# Mutating a nanobody against a methyltransferase DNA binding domain protein

The target was methylated-DNA-[protein]-cysteine S-methyltransferase DNA binding domain-containing protein.

Target sequence: MVLHTDFAGIKTGTTMYIGSPGTIANYISRIPMGEVRSIERMRNELARKNEAQATCPVTTAIYLKVVAEVALSDLAEGKSSAQVVPFWRVIEPNSKIAKKLSCDSQVIEHYRLLERADPA

Starting nanobody, numbered sequentially: ELQLVESGGGLVQAGGSLTVSCAASGRSIRNYDMGWSRQAPGKERELVAVITSGGRPKYADTVKGRFTISRDNAKNTLYLQMNSLKPEDTAMYYCAAYPFSGGGKVYWGQGTQVTVSG

All structures and binding effects described here were predicted computationally, not measured.

## Design 1: Y98E

The CDR3 mutation Y98E was expected to reduce affinity greatly. In the parent sequence, Tyr98 lay against target Gln106 and His110, both in a helix. With glutamate, the nanobody could not be placed reliably, which suggested that a flexible, charged side chain was a poor substitute for the ring.

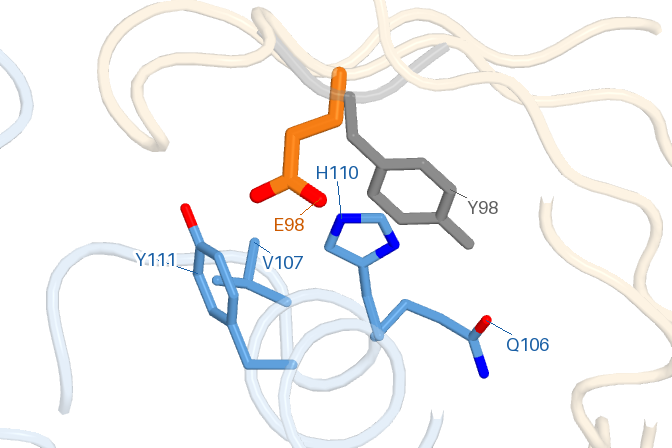
Y98E overlaid on the parent pose near target Gln106, Val107, His110 and Tyr111, with the old side chain gray, the new one orange and target residues blue. Here and below, any dashes link polar atoms that lie close in one sampled model; only those that persist from model to model count as bonds in the text.

## Design 2: Y98K

A large reduction in affinity was also expected from Y98K, which left the binding mode uncertain. Since both charges fared badly, the likely cause was loss of the ring beside target Gln106 and His110, or the cost of burying a charge there.

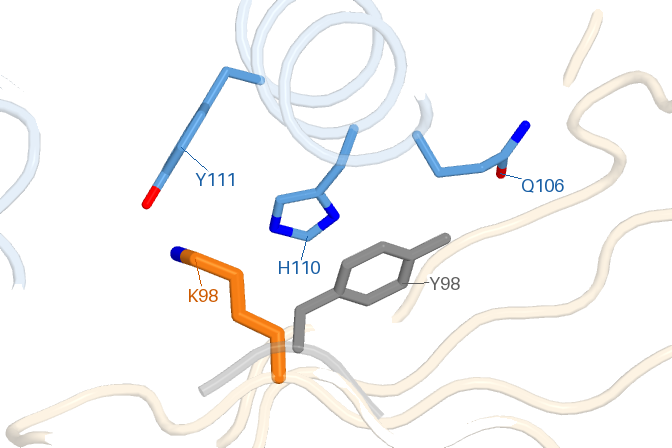
Y98K overlaid on the parent pose, with target Gln106, His110 and Tyr111.

## Design 3: S101G and G104N

Together, S101G and G104N in CDR3 were expected to leave affinity about the same. Binder position 101 only grazed the target with either residue. Gly104 had made marginal contacts, whereas Asn104 hydrogen-bonded to the backbone of target Ser102 and rested against Cys103. The new bond may only have repaid the cost of removing water from the amide.

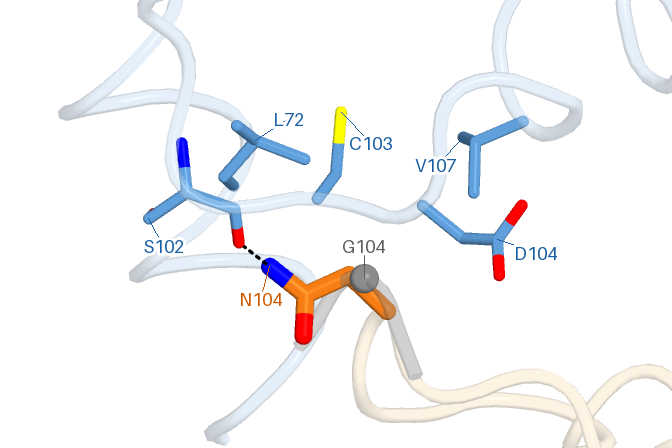
G104N with target Leu72, Ser102, Cys103, Asp104 and Val107.

## Design 4: D33P and Y98W

Combining D33P in CDR1 with Y98W was expected to reduce affinity sharply. Binder Asp33 had hydrogen-bonded to target His110, which Tyr98 also touched. Proline could not supply that bond, and tryptophan may have been too bulky, but no dependable complex emerged and the two effects could not be separated.

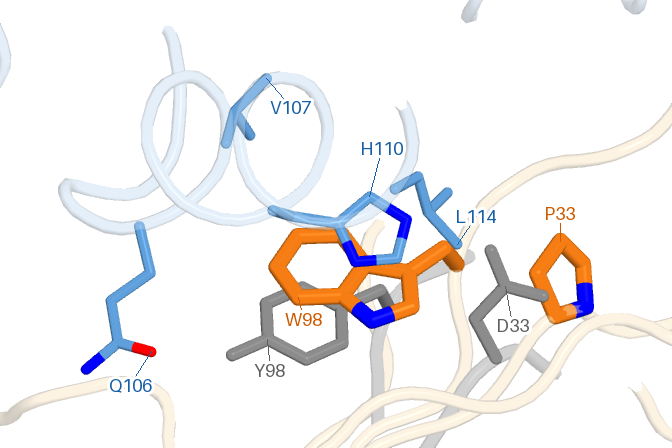
D33P and Y98W with target Gln106, Val107, His110 and Leu114.

## Design 5: S101T

No appreciable change in affinity was expected from S101T. Binder Ser101 skimmed target Leu75, Ala76 and Gly78, and threonine remained just as loosely associated with Leu75 and Gly78. Its extra methyl group apparently found little to engage.

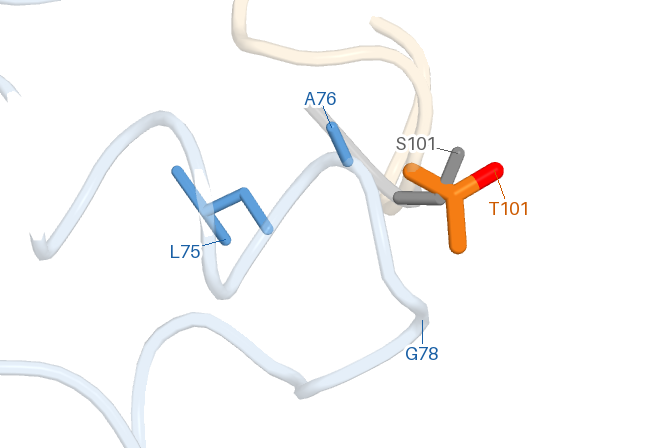
S101T with target Leu75, Ala76 and Gly78.

## Design 6: F100Y and S101D

The CDR3 pair F100Y and S101D left expected affinity essentially unchanged. Binder Phe100 had leaned on target Ser80, whereas Tyr100 held no consistent contact, and Asp101 kept the faint contacts of serine. This edge of the interface seemed tolerant of added polarity. The starting nanobody remained the parent sequence.

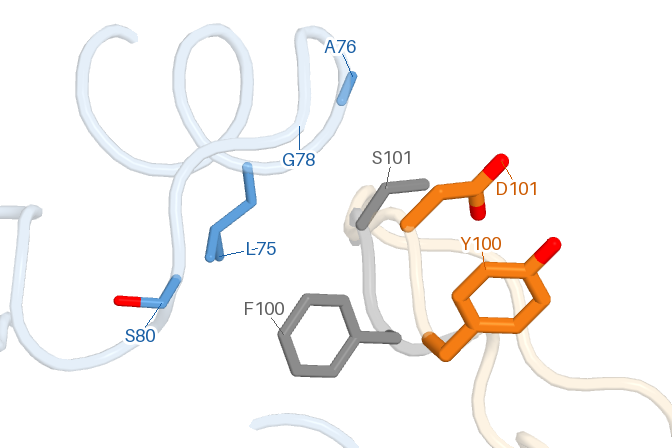
F100Y and S101D with target Leu75, Ala76, Gly78 and Ser80.

## Design 7: Y98H

The mutation Y98H was expected to enhance affinity, and this design became the parent sequence. Binder His98 stayed against target His110 but gave up tyrosine's contact with Gln106, so the contacts alone did not explain the gain. One possibility was that the site preferred a flat ring more compact than that of tyrosine.

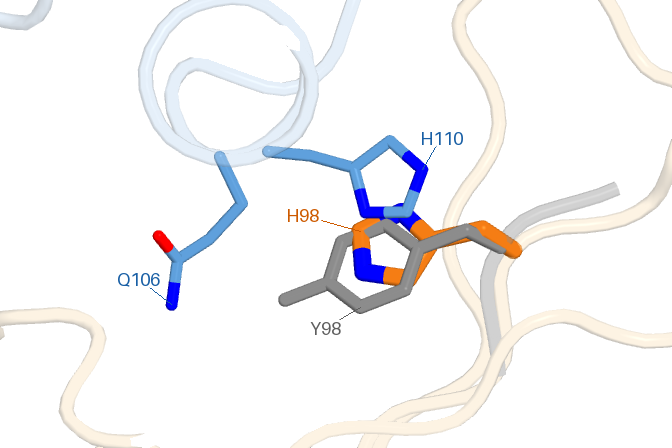
Y98H with target Gln106 and His110.

## Design 8: F100I

Introducing F100I was expected to have little effect on affinity. In the new parent sequence, Phe100 had no stable partner, and isoleucine only brushed target Lys79. Framework residues Glu44 and Leu47 gained contacts with target Asn94 and Gln106, respectively, without evident benefit. The design was not carried forward.

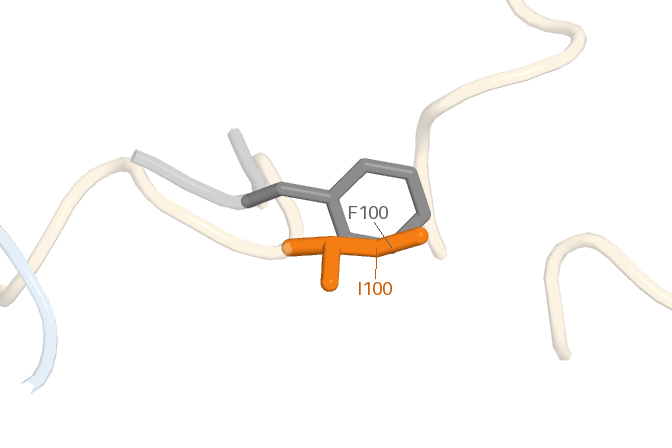
F100I, with no target residue near enough to be drawn.

## Design 9: V50E and K58D

The CDR2 mutations V50E and K58D were expected to reduce affinity severely. Binder Val50 and Lys58 had both covered target Leu113 and Leu114, while the lysine also formed a hydrogen bond to the Arg116 backbone and a salt bridge with Asp118. The mutant had no trustworthy placement. Carboxylates probably suited the leucine patch poorly, and Asp58 may also have repelled target Asp118.

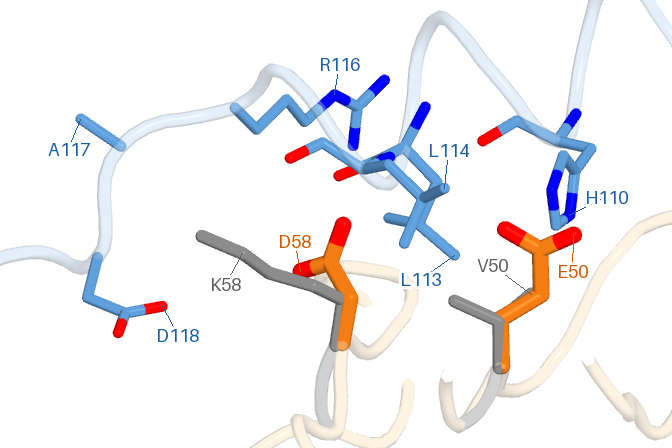
V50E and K58D overlaid on the parent pose, with target His110, Leu113, Leu114, Arg116, Ala117 and Asp118.

## Design 10: F100I and S101R

Pairing F100I with S101R was expected to enhance affinity, and both entered the parent sequence. Binder Ile100 scarcely reached target Ser80, but the long Arg101 side chain replaced serine's glancing contacts with a hydrogen bond to the backbone of target Gly78. The framework contacts of design 8 returned, and the backbone of binder Leu47 gained a hydrogen bond to target Glu109. Because F100I alone had been neutral, arginine was the likely source of the improvement.

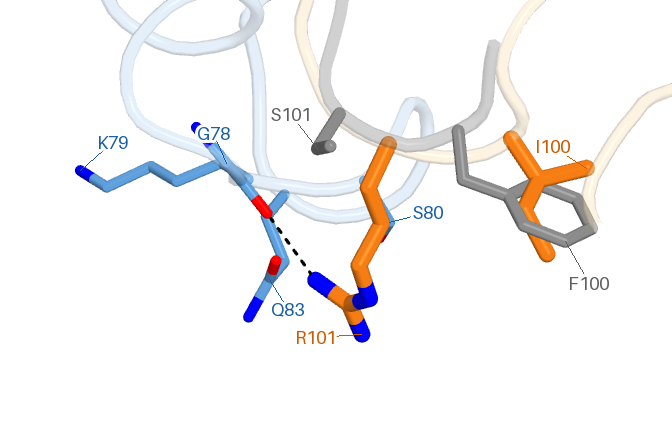
F100I and S101R, with the parent overlaid on the new pose beside target Gly78, Lys79, Ser80 and Gln83.

## Design 11: G103F and V106K

With G103F and V106K in CDR3, a steep reduction in affinity was expected. Binder Gly103 had shared a backbone hydrogen bond with target Leu75, and Val106 had sat against target Asp104. No convincing arrangement was found for the mutant. Phenylalanine may have obstructed the close backbone approach, or lysine may have fitted poorly despite the nearby negative charge.

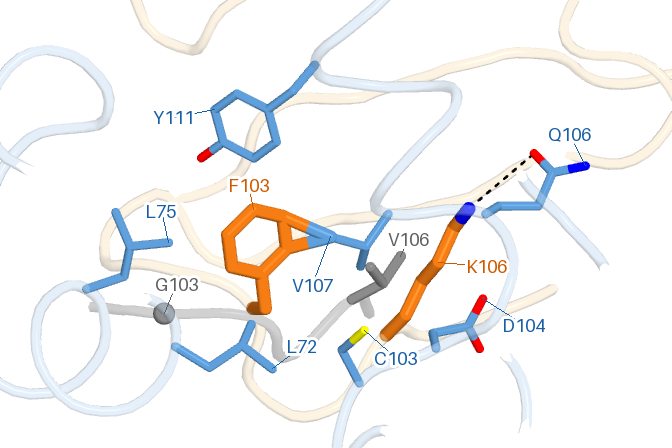
G103F and V106K with target Leu72, Leu75, Cys103, Asp104, Gln106, Val107 and Tyr111.

## Design 12: V106N

On its own, V106N was expected to reduce affinity greatly. Binder Val106 had contacted target Asp104, but with the similarly sized, polar asparagine, the complex could not be modelled with confidence. Valine's branched, nonpolar shape therefore appeared important, perhaps for supporting CDR3 as well as for meeting the target.

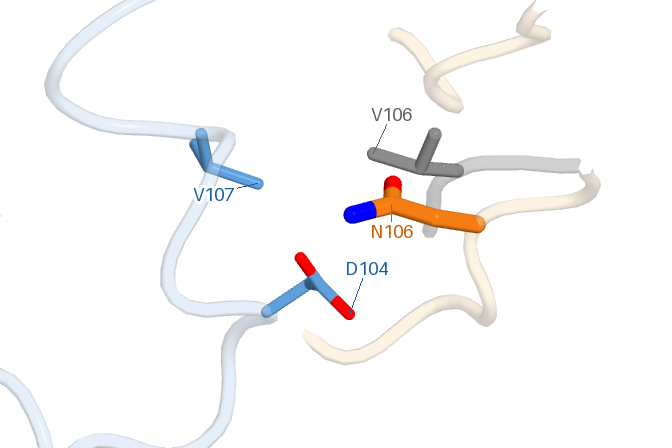
V106N with target Asp104 and Val107.

## Design 13: R101L and G102E

The CDR3 mutations R101L and G102E were expected to reduce affinity. The hydrogen bond from binder Arg101 to target Gly78 disappeared, as did the backbone bond between binder Gly102 and target Leu75, and both replacements made only fleeting contacts. Binder Leu47 also lost its bond to target Glu109. These losses plausibly outweighed the relief of a like-charge approach between binder Lys64 and target Arg116, although neither mutation was tested alone.

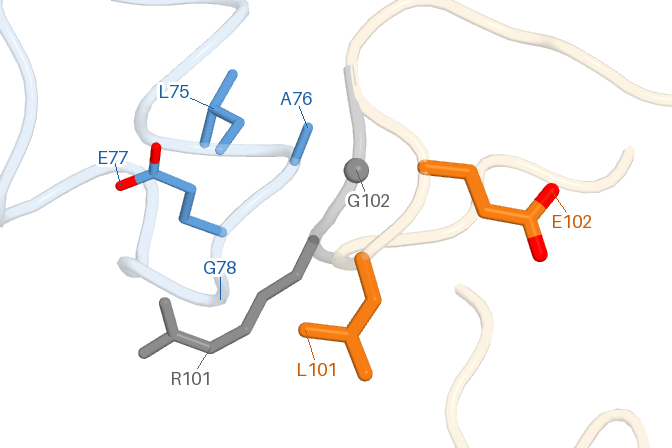
R101L and G102E, with the parent overlaid on the new pose beside target Leu75, Ala76, Glu77 and Gly78.

## Design 14: H98F and G104Y

Together, H98F and G104Y were expected to enhance affinity greatly, and both joined the parent sequence. Binder Phe98 contacted target Gln106 as well as His110. Binder Gly104 had formed a backbone hydrogen bond with target Asp104, whereas Tyr104 spread across target Leu72, Leu75, Ser102 and Cys103. Covering this largely nonpolar patch may have helped, as may a ring without a hydroxyl at position 98, but their shares were unknown.

Elsewhere, binder Arg45 replaced Leu47 against target Gln106 and bonded to it through its backbone. Binder Val50 lost contact with target Leu114, and binder Gly102 lost its bond to target Leu75.

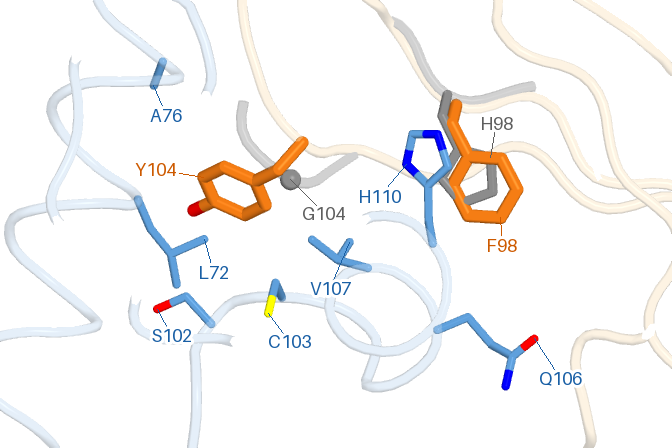
H98F and G104Y with target Leu72, Ala76, Ser102, Cys103, Gln106, Val107 and His110.

## Design 15: K58W and F98Y

A large reduction in affinity was expected when K58W accompanied F98Y, and the mutant's position on the target was unresolved. Tryptophan may have been unable to reproduce binder Lys58's fit along target Leu113 and Leu114 or its bond to the Arg116 backbone. Tyrosine at binder position 98 returned a hydroxyl to the site beside target Gln106 and His110. Either change could have contributed.

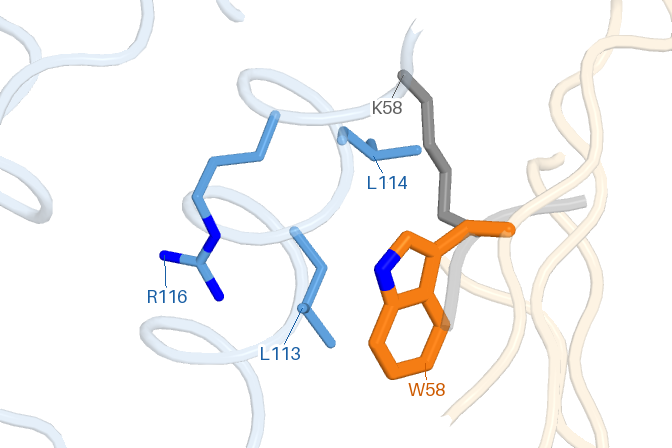
K58W with target Leu113, Leu114 and Arg116.

## Design 16: D33E and K58Y

The combination of D33E and K58Y was expected to reduce affinity. Binder Glu33 preserved aspartate's interactions with target His110. Binder Tyr58 still covered target Leu113 and Leu114 but lacked the hydrogen bond to the Arg116 backbone. A new contact between binder Pro57 and target Ala120 did not compensate, nor did a salt bridge between binder Lys64 and target Asp118. The missing bond offered one explanation, although a cost from the longer Glu33 could not be excluded.

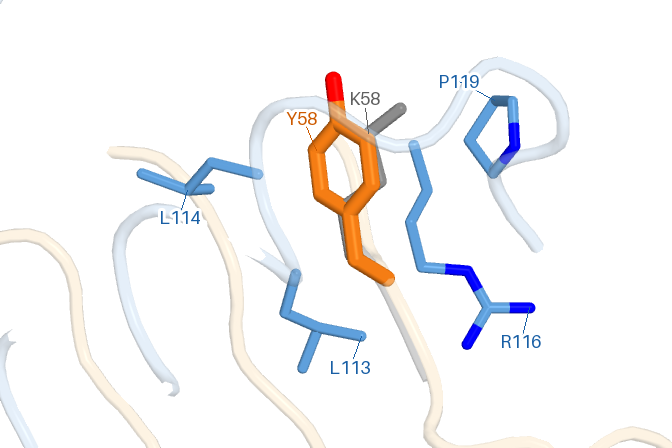
K58Y with target Leu113, Leu114, Arg116 and Pro119.

## What the predictions favored

Design 14 was the best overall. It carried Y98F, F100I, S101R and G104Y relative to the starting nanobody, with much higher predicted affinity and a confidently modelled interface.

Final sequence: ELQLVESGGGLVQAGGSLTVSCAASGRSIRNYDMGWSRQAPGKERELVAVITSGGRPKYADTVKGRFTISRDNAKNTLYLQMNSLKPEDTAMYYCAAFPIRGGYKVYWGQGTQVTVSG

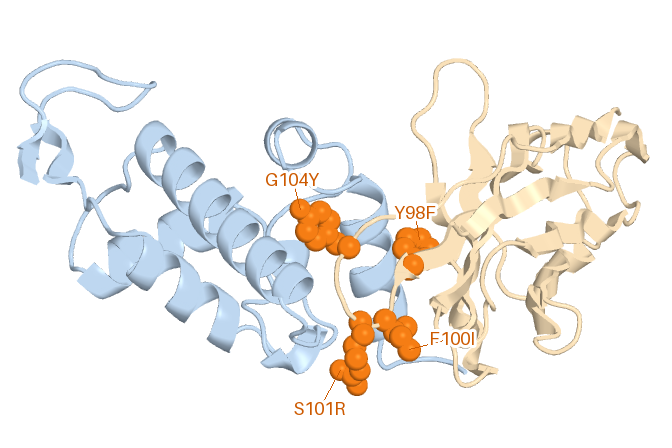
The whole final complex, with the target pale blue, the binder pale orange and side chains that differ from the start as orange spheres.

The predictions favored a binder that covered the target helix from Gln106 to Leu114. An uncharged ring at binder position 98, phenylalanine in the best design, met target His110 alongside the hydrogen-bonding Asp33. Nonpolar Leu47 and Val50 of the binder lay against target Leu113, while Lys58 combined leucine contacts with a bond to the target backbone. The framework added polar interactions that were never tested by mutation: Ser37 and Arg45 with target Gln106, Trp108 with target Asp104, and salt bridges from Glu44 and Asp61 to target Lys99 and Arg116, respectively.

In the rest of CDR3, the favored combination was an aromatic Tyr104 over target Leu72 and Leu75, a small Gly103 and a nonpolar Val106. Positions 100 and 101 were more permissive. Arg101 appeared helpful when introduced, although its hydrogen bond was not among the final contacts.

The predictions disfavored charge at binder position 98 and asparagine at 106. Evidence from paired mutations also argued, less specifically, against acids at 50 and 58, aromatics replacing Lys58, proline at 33, lysine at 106, and larger side chains in place of Gly102 or Gly103.